# Mutating a minibinder against a Rothia pyridoxamine 5'-phosphate oxidase family protein

The starting design was a 63-residue helical minibinder set against a pyridoxamine 5'-phosphate oxidase family protein from Rothia.

Target sequence: MKEGTQSPLTELDEQTCLRLLNNHSIGRLASSLGNKIDLFAVRYVIHKGKIYFQTKPGDTFSSIVVTRKVAFEIDEARFDSVKQVTVYGTAHWYPYDVDIDTELLEEARVASADVMHWVEITPEKVSGRELKLR

Starting binder: SKVFDPYSRDQLLRMLNGFVEVLAEEGETIDTADPEMAHSYRMVLAALKDRFPEEYEAFMAAQ

Here is the predicted structure of the unmutated complex.
């Protein structure tokens, strides 16, 4: 019987990471401009291997326009474990007057009276971790 | 386009200075930058020129 081989922290394989990304709808986006780091929640959808979400004008969108490099994160918390997926990628922003609104993207649409930009993230690196809480 | 109308003067300037920093880190100029970045830069610059011409002139003089 093997004792002490259980690790509380393990890496997830790519297929598990992709499954988790497809099975959730809320994530966190991190971006930076200069010394300022922004982190905020987004409602997202996966379409053709890319991450889509809407955001309003402001400092987060400014970072995306200038640097385009972003980190995107989701988690799945259970009683006995937390799984986390982090995606590093390059963002492409759309003017609000360009219609990319399709049925497949409707799930990510945010109800708002404000102007909203669509943002598309092309994944470049995907990694996942599982932390056992027991 | 009016994409950057909701942005303040200081936000527009931070974006423009951010472009300068990214280009310098990459060893690029606006003329050699990837076309999407160059387009974004020109849109922000046009917004600054339209709404805050004195700051536009100061920014351009510093380049």
């Amino acid at each position: 019987m093997k004792e002490g081989t259980q690790s509380p922290l393990t890496e997830l394989d790519e297929q598990t990471c992709l499954r988790l990304l497809n099975n959730h709808s809320i994530g966190r986006l991190a971006s930076s401009l200069g010394n300022k780091i922004d982190l905020f929640a987004v409602r997202y959808v996966i379409h053709k291997g890319k991450i889509y979400f809407q955001t309003k004008p402001g400092d987060t969108f400014s970072s995306i326009v200038v640097t385009r490099k972003v980190a995107f994160e989701i988690d799945e918390a259970r009683f006995d474990s937390v799984k986390q997926v982090t995606v590093y990628g390059t963002a492409h922003w759309y003017p609000y007057d360009v219609d990319i609104d399709t049925e497949l993207l409707e799930e990510a649409r945010v109800a708002s009276a404000d102007v909203m930009h669509w943002v598309e993230i092309t994944p470049e690196k995907v990694s996942g971790r599982e932390l056992k809480l027991r | 386009s009016k994409v950057f109308d909701p942005y303040s003067r200081d936000q527009l300037l931070r974006m423009l200075n951010g472009f300068v920093e990214v280009l310098a880190e990459e060893g690029e100029t606006i003329d050699t930058a990837d076309p999407e970045m160059a387009h974004s830069y020109r849109m922000v610059l046009a917004a600054l020129k339209d709404r805050f011409p004195e700051e536009y002139e100061a920014f351009m003089a510093a380049q």

The binder's N-terminal loop and first helix lay along target residues Pro57 to Val66, with the loop also reaching target Trp93. Its second helix and the preceding loop faced target Arg68, His92 and Trp93.

All structures and binding effects here were computed, not measured. Each round tested one binder mutation against the template, meaning the best design up to then.

## 1. Arg14→Asp

Arg14, in the first helix, formed a salt bridge with target Asp59. When it came to Arg14→Asp, predicted binding stayed about where it was, and the template was kept. Asp14 made no lasting target contact, so this bridge apparently contributed little.

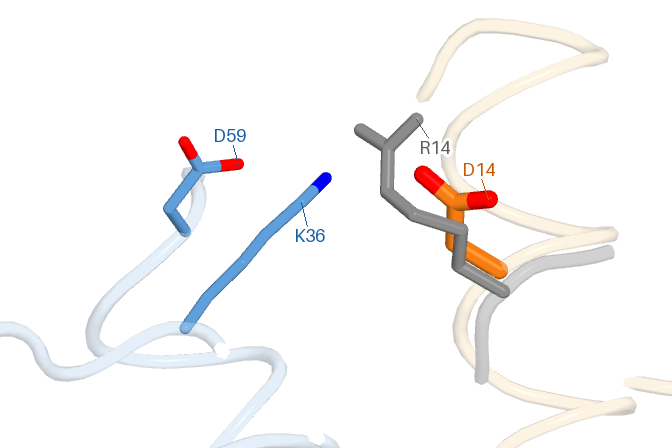
Arg14→Asp near target Lys36 and Asp59, with the old side chain in gray, the new one in orange and target residues in blue. Throughout, dashed lines are the polar contacts of just the one model drawn; the text goes by what most predictions agree on, which may be fewer bonds.

## 2. Glu36→Asp

Glu36, in the second helix, paired with target Arg68 and both packed and hydrogen-bonded with target His92. Glu36→Asp left the modelled complex about as stable as before and was not adopted. The shorter acid only grazed both partners, suggesting that the glutamate's contacts were dispensable.

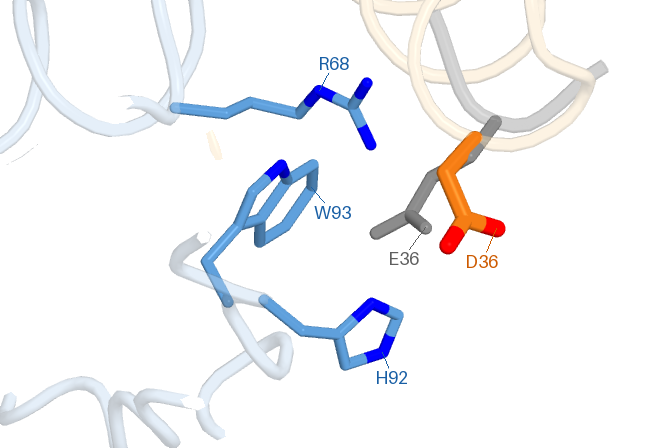
Glu36→Asp beside target Arg68, His92 and Trp93.

## 3. Met15→His

Met15, in the first helix, rested against target Ser62, Val65 and Val66. Per the model, Met15→His probably impaired recognition of the target severely, and it was dropped. No reliable binding pose emerged. A rigid, polar ring was presumably a poor substitute for a flexible, greasy chain against two valines.

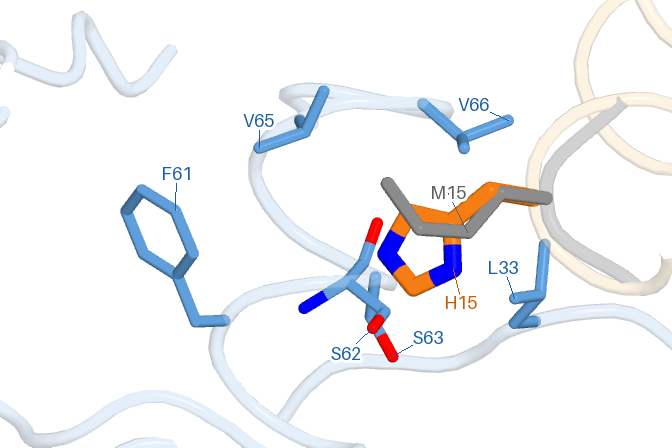
Met15→His near target Ser62, Val65 and Val66, with the variant laid onto the earlier design's pose.

## 4. Ser40→Trp

Ser40, in the second helix, touched target Trp93 and hydrogen-bonded to it. With Ser40→Trp, predicted binding got worse, so serine stayed. The variant could not be placed with confidence. A bulky indole may simply not have fitted where a small hydroxyl had sat.

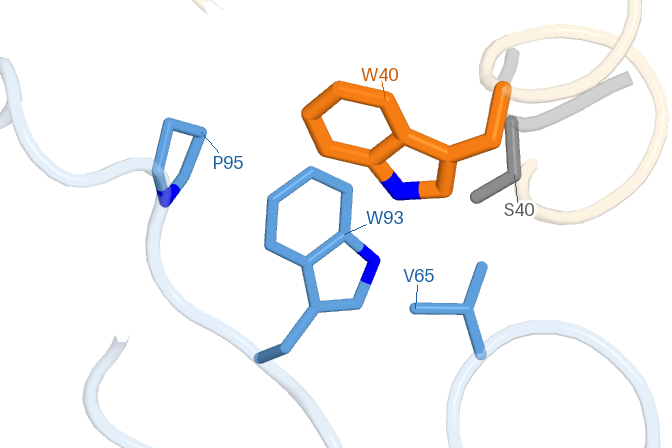
Ser40→Trp near target Val65, Trp93 and Pro95.

## 5. Met37→Arg

Met37, in the second helix, only brushed target Val66. Met37→Arg stabilized the modelled complex and became the template.

Arg37 hydrogen-bonded to the backbone of target Val66 and Thr67, at the end of a target helix. Helix ends often expose carbonyl oxygens that suit a guanidinium group, which may explain the gain. Elsewhere, binder Val3 picked up target Tyr96 and binder Glu36 packed against target Arg68, while binder Phe4 lost target Val65.

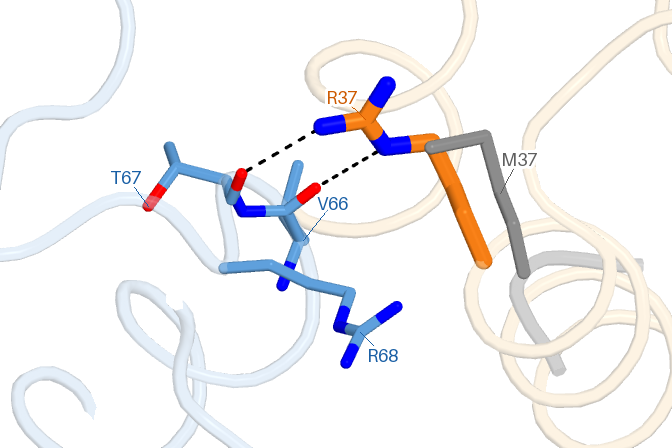
Met37→Arg beside target Val66, Thr67 and Arg68.

## 6. Ala62→Gln

Binder Ala62, in the third helix, had no regular contact with the target. The model suggested that Ala62→Gln probably left recognition intact, and the template did not change. The glutamine made no lasting contact either, as expected so far from the interface.

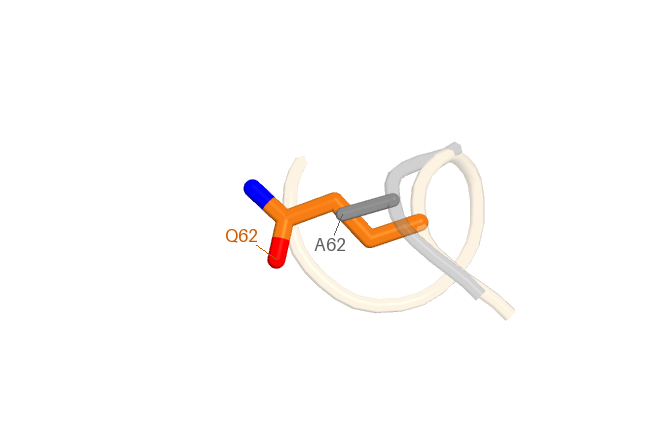
Ala62→Gln, with no target residue close enough to be drawn.

## 7. Phe19→Ala

Phe19, in the first helix, covered target Val65 and Val66. For Phe19→Ala, computed binding weakened, and the mutation was discarded. Alanine reached only Val66, and binder Arg37 lost its hydrogen bond to that residue's backbone. A methyl group was probably too small to cover this hydrophobic patch.

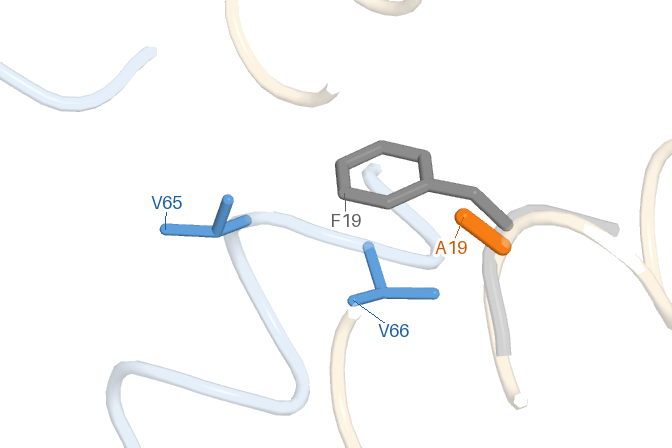
Phe19→Ala against target Val65 and Val66.

## 8. Glu36→His

In the template, Glu36 lay against target Arg68 and His92, with a salt bridge to the first and a hydrogen bond to the second. Glu36→His was predicted to stabilize the complex and was carried forward alongside Arg37.

His36 still packed against both, but also against target Trp93, hydrogen-bonding to its backbone and side chain. Binder Val3 let go of target Tyr96. Since aspartate had already given up the salt bridge at no clear cost, the gain likely came from the imidazole engaging Trp93.

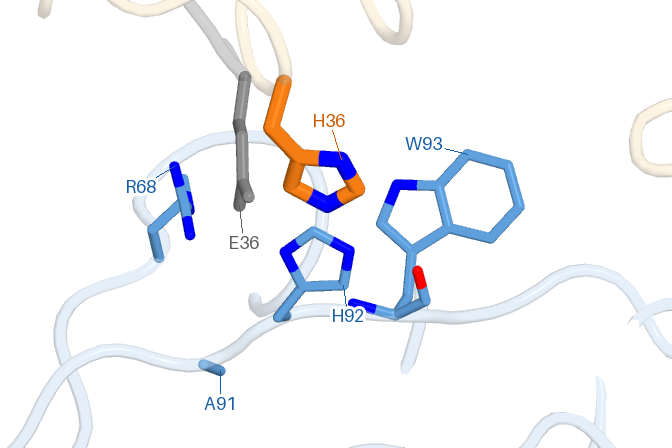
Glu36→His among target Arg68, His92 and Trp93.

## 9. Tyr7→Asn

Tyr7, in the N-terminal loop, lay over target Pro57 and Gly58 and hydrogen-bonded to the glycine's backbone. According to the model, Tyr7→Asn probably impaired recognition, so tyrosine remained. Asn7 traded those contacts for a hydrogen bond to target Ser62, and binder Ser40 gained packing with target Trp93. Neither seemed to make up for the ring's coverage of the target loop.

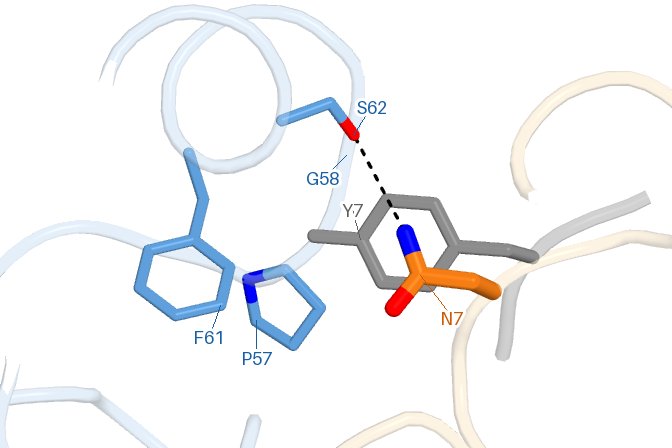
Tyr7→Asn near target Pro57, Gly58, Phe61 and Ser62.

## 10. Gly18→Met

Gly18, in the first helix, made only glancing contact with target Leu33 and Val66. With Gly18→Met, predicted binding got much worse, and glycine was retained.

Met18 packed against both residues, but the binder shifted. Binder His36 lost its packing with target Arg68 and Trp93 and a hydrogen bond to the latter, while binder Arg37 came close to the like-charged Arg68. The added bulk apparently pushed the binder out of position.

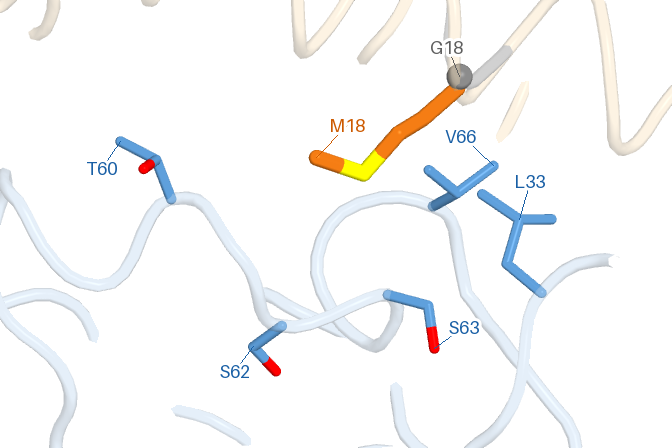
Gly18→Met near target Leu33, Ser62 and Val66, with the old binder laid onto the new pose.

## 11. Phe4→Leu

Phe4, in the N-terminal loop, spanned target Val65 and Trp93. Phe4→Leu strongly destabilized the modelled complex and was rejected. Leucine touched only Trp93. Binder His36 and Ser40 each lost a hydrogen bond to that tryptophan, although Ser40 gained packing against it. The larger, flat ring may have held this whole cluster together.

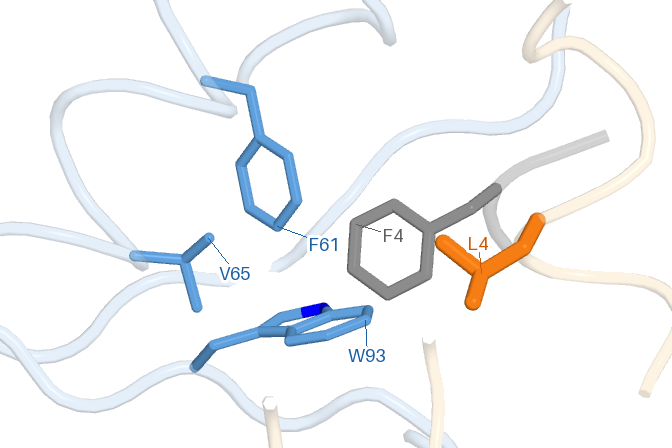
Phe4→Leu near target Phe61, Val65 and Trp93.

## 12. Asp34→Gly

Asp34, in the loop before the second helix, formed a salt bridge with target Arg68. By the model's account, Asp34→Gly probably hurt recognition, and it went no further. Glycine made no lasting contact, binder His36 lost both hydrogen bonds to target Trp93, and binder Met15 lost target Val65. The lost charge pair, a floppier loop or both could have been responsible.

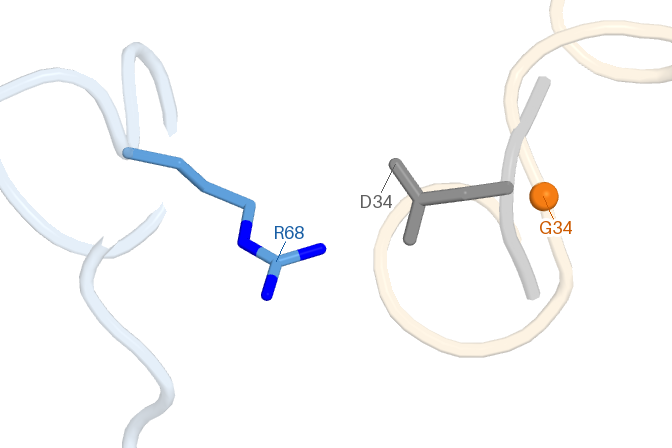
Asp34→Gly beside target Arg68.

## 13. Phe19→Tyr

Phe19 still sat against target Val65 and Val66. When it came to Phe19→Tyr, predicted binding fell sharply, so phenylalanine stayed. Tyrosine touched both valines, while binder His36 swapped a hydrogen bond to target Trp93 for one to target His92. Those contacts hardly explained so large a drop, though burying a hydroxyl on a nonpolar patch may have been costly.

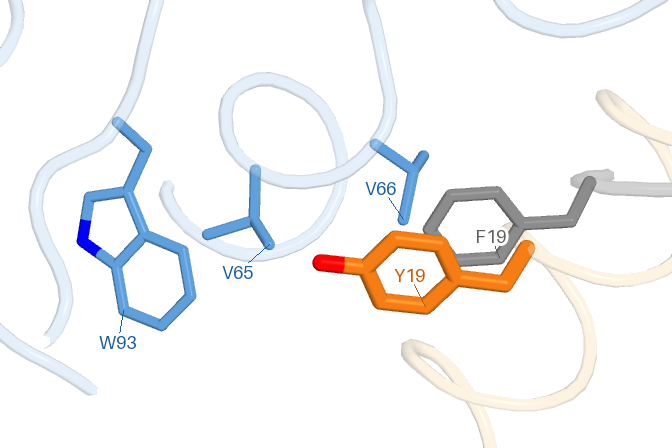
Phe19→Tyr near target Val65, Val66 and Trp93.

## 14. Val3→Ala

Val3, in the N-terminal loop, leaned on target Trp93. Val3→Ala destabilized the computed complex and was set aside. Alanine still touched Trp93 and added target Pro95, so the contacts did not account for the loss. Valine's branched side chain perhaps buried more surface.

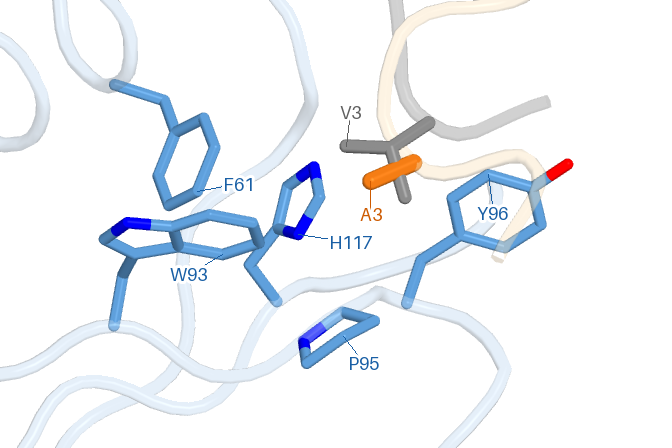
Val3→Ala near target Trp93, Pro95, Tyr96 and His117.

## 15. Arg37→Asn

Arg37 hydrogen-bonded to the backbone of target Val66 and Thr67. Per the model, Arg37→Asn probably weakened recognition, and arginine was kept. Asn37 packed against Thr67 and bonded to its backbone and side chain, but missed Val66. Methionine lacked hydrogen-bond donors and asparagine lacked reach and charge, which may be why arginine outdid both.

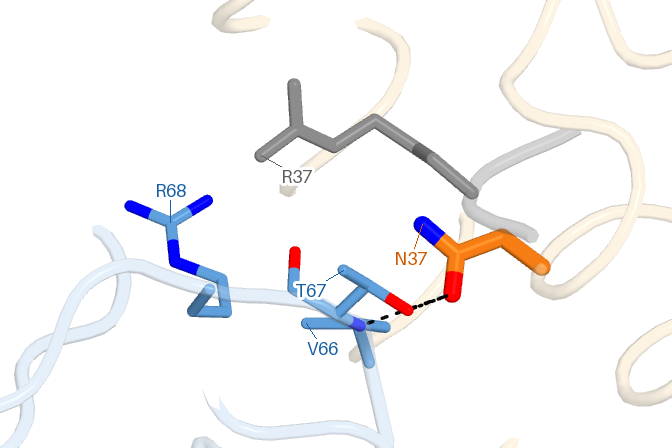
Arg37→Asn beside target Val66, Thr67 and Arg68.

## 16. Gln11→Arg

Gln11, in the first helix, had started out hydrogen-bonded to target Asp59 but only skimmed it in the template. With Gln11→Arg, predicted binding got better, and the mutation was adopted.

Arg11 formed a salt bridge with Asp59 and packed against target Gly58. Binder Val3 gained target His117, while binder Pro6 lost target Pro57 and binder Tyr7 lost its contacts with Gly58. A long cationic side chain reaching the acid plausibly outweighed those losses.

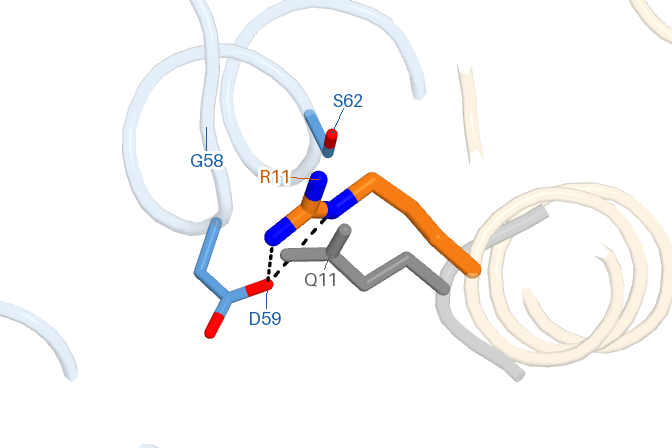
Gln11→Arg near target Gly58, Asp59 and Ser62.

## What this target wants from a binder

The best design carried Gln11→Arg/Glu36→His/Met37→Arg. It was predicted to bind far better than the start, with a confidently modelled interface.

Final binder: SKVFDPYSRDRLLRMLNGFVEVLAEEGETIDTADPHRAHSYRMVLAALKDRFPEEYEAFMAAQ

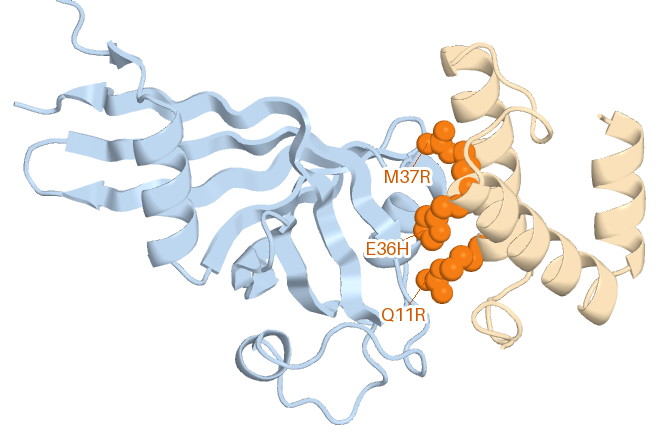
The final complex, with the target in pale blue, the binder in pale orange and the side chains that differ from the start as orange spheres.

The predictions favored a nonpolar core over target Val65, Val66 and Trp93, built from binder Phe4, Met15 and Phe19, with Val3 alongside and the Tyr7 ring on target Pro57.

Around that core, they favored well-placed polar groups: binder His36 and a small Ser40 hydrogen-bonding to target Trp93, binder Arg37 reaching the backbone of target Val66 and Thr67, binder Asp34 facing target Arg68, and binder Arg11 facing target Asp59. Not every salt bridge counted, since those from binder Arg14 and Glu36 appeared expendable when tested.

The changes to avoid, going by the predictions, were smaller side chains at binder positions 3, 4, 7, 19, 34 and 37, polar groups at 15 and 19, and bulk at 18 and 40, where the fit seemed to need small residues.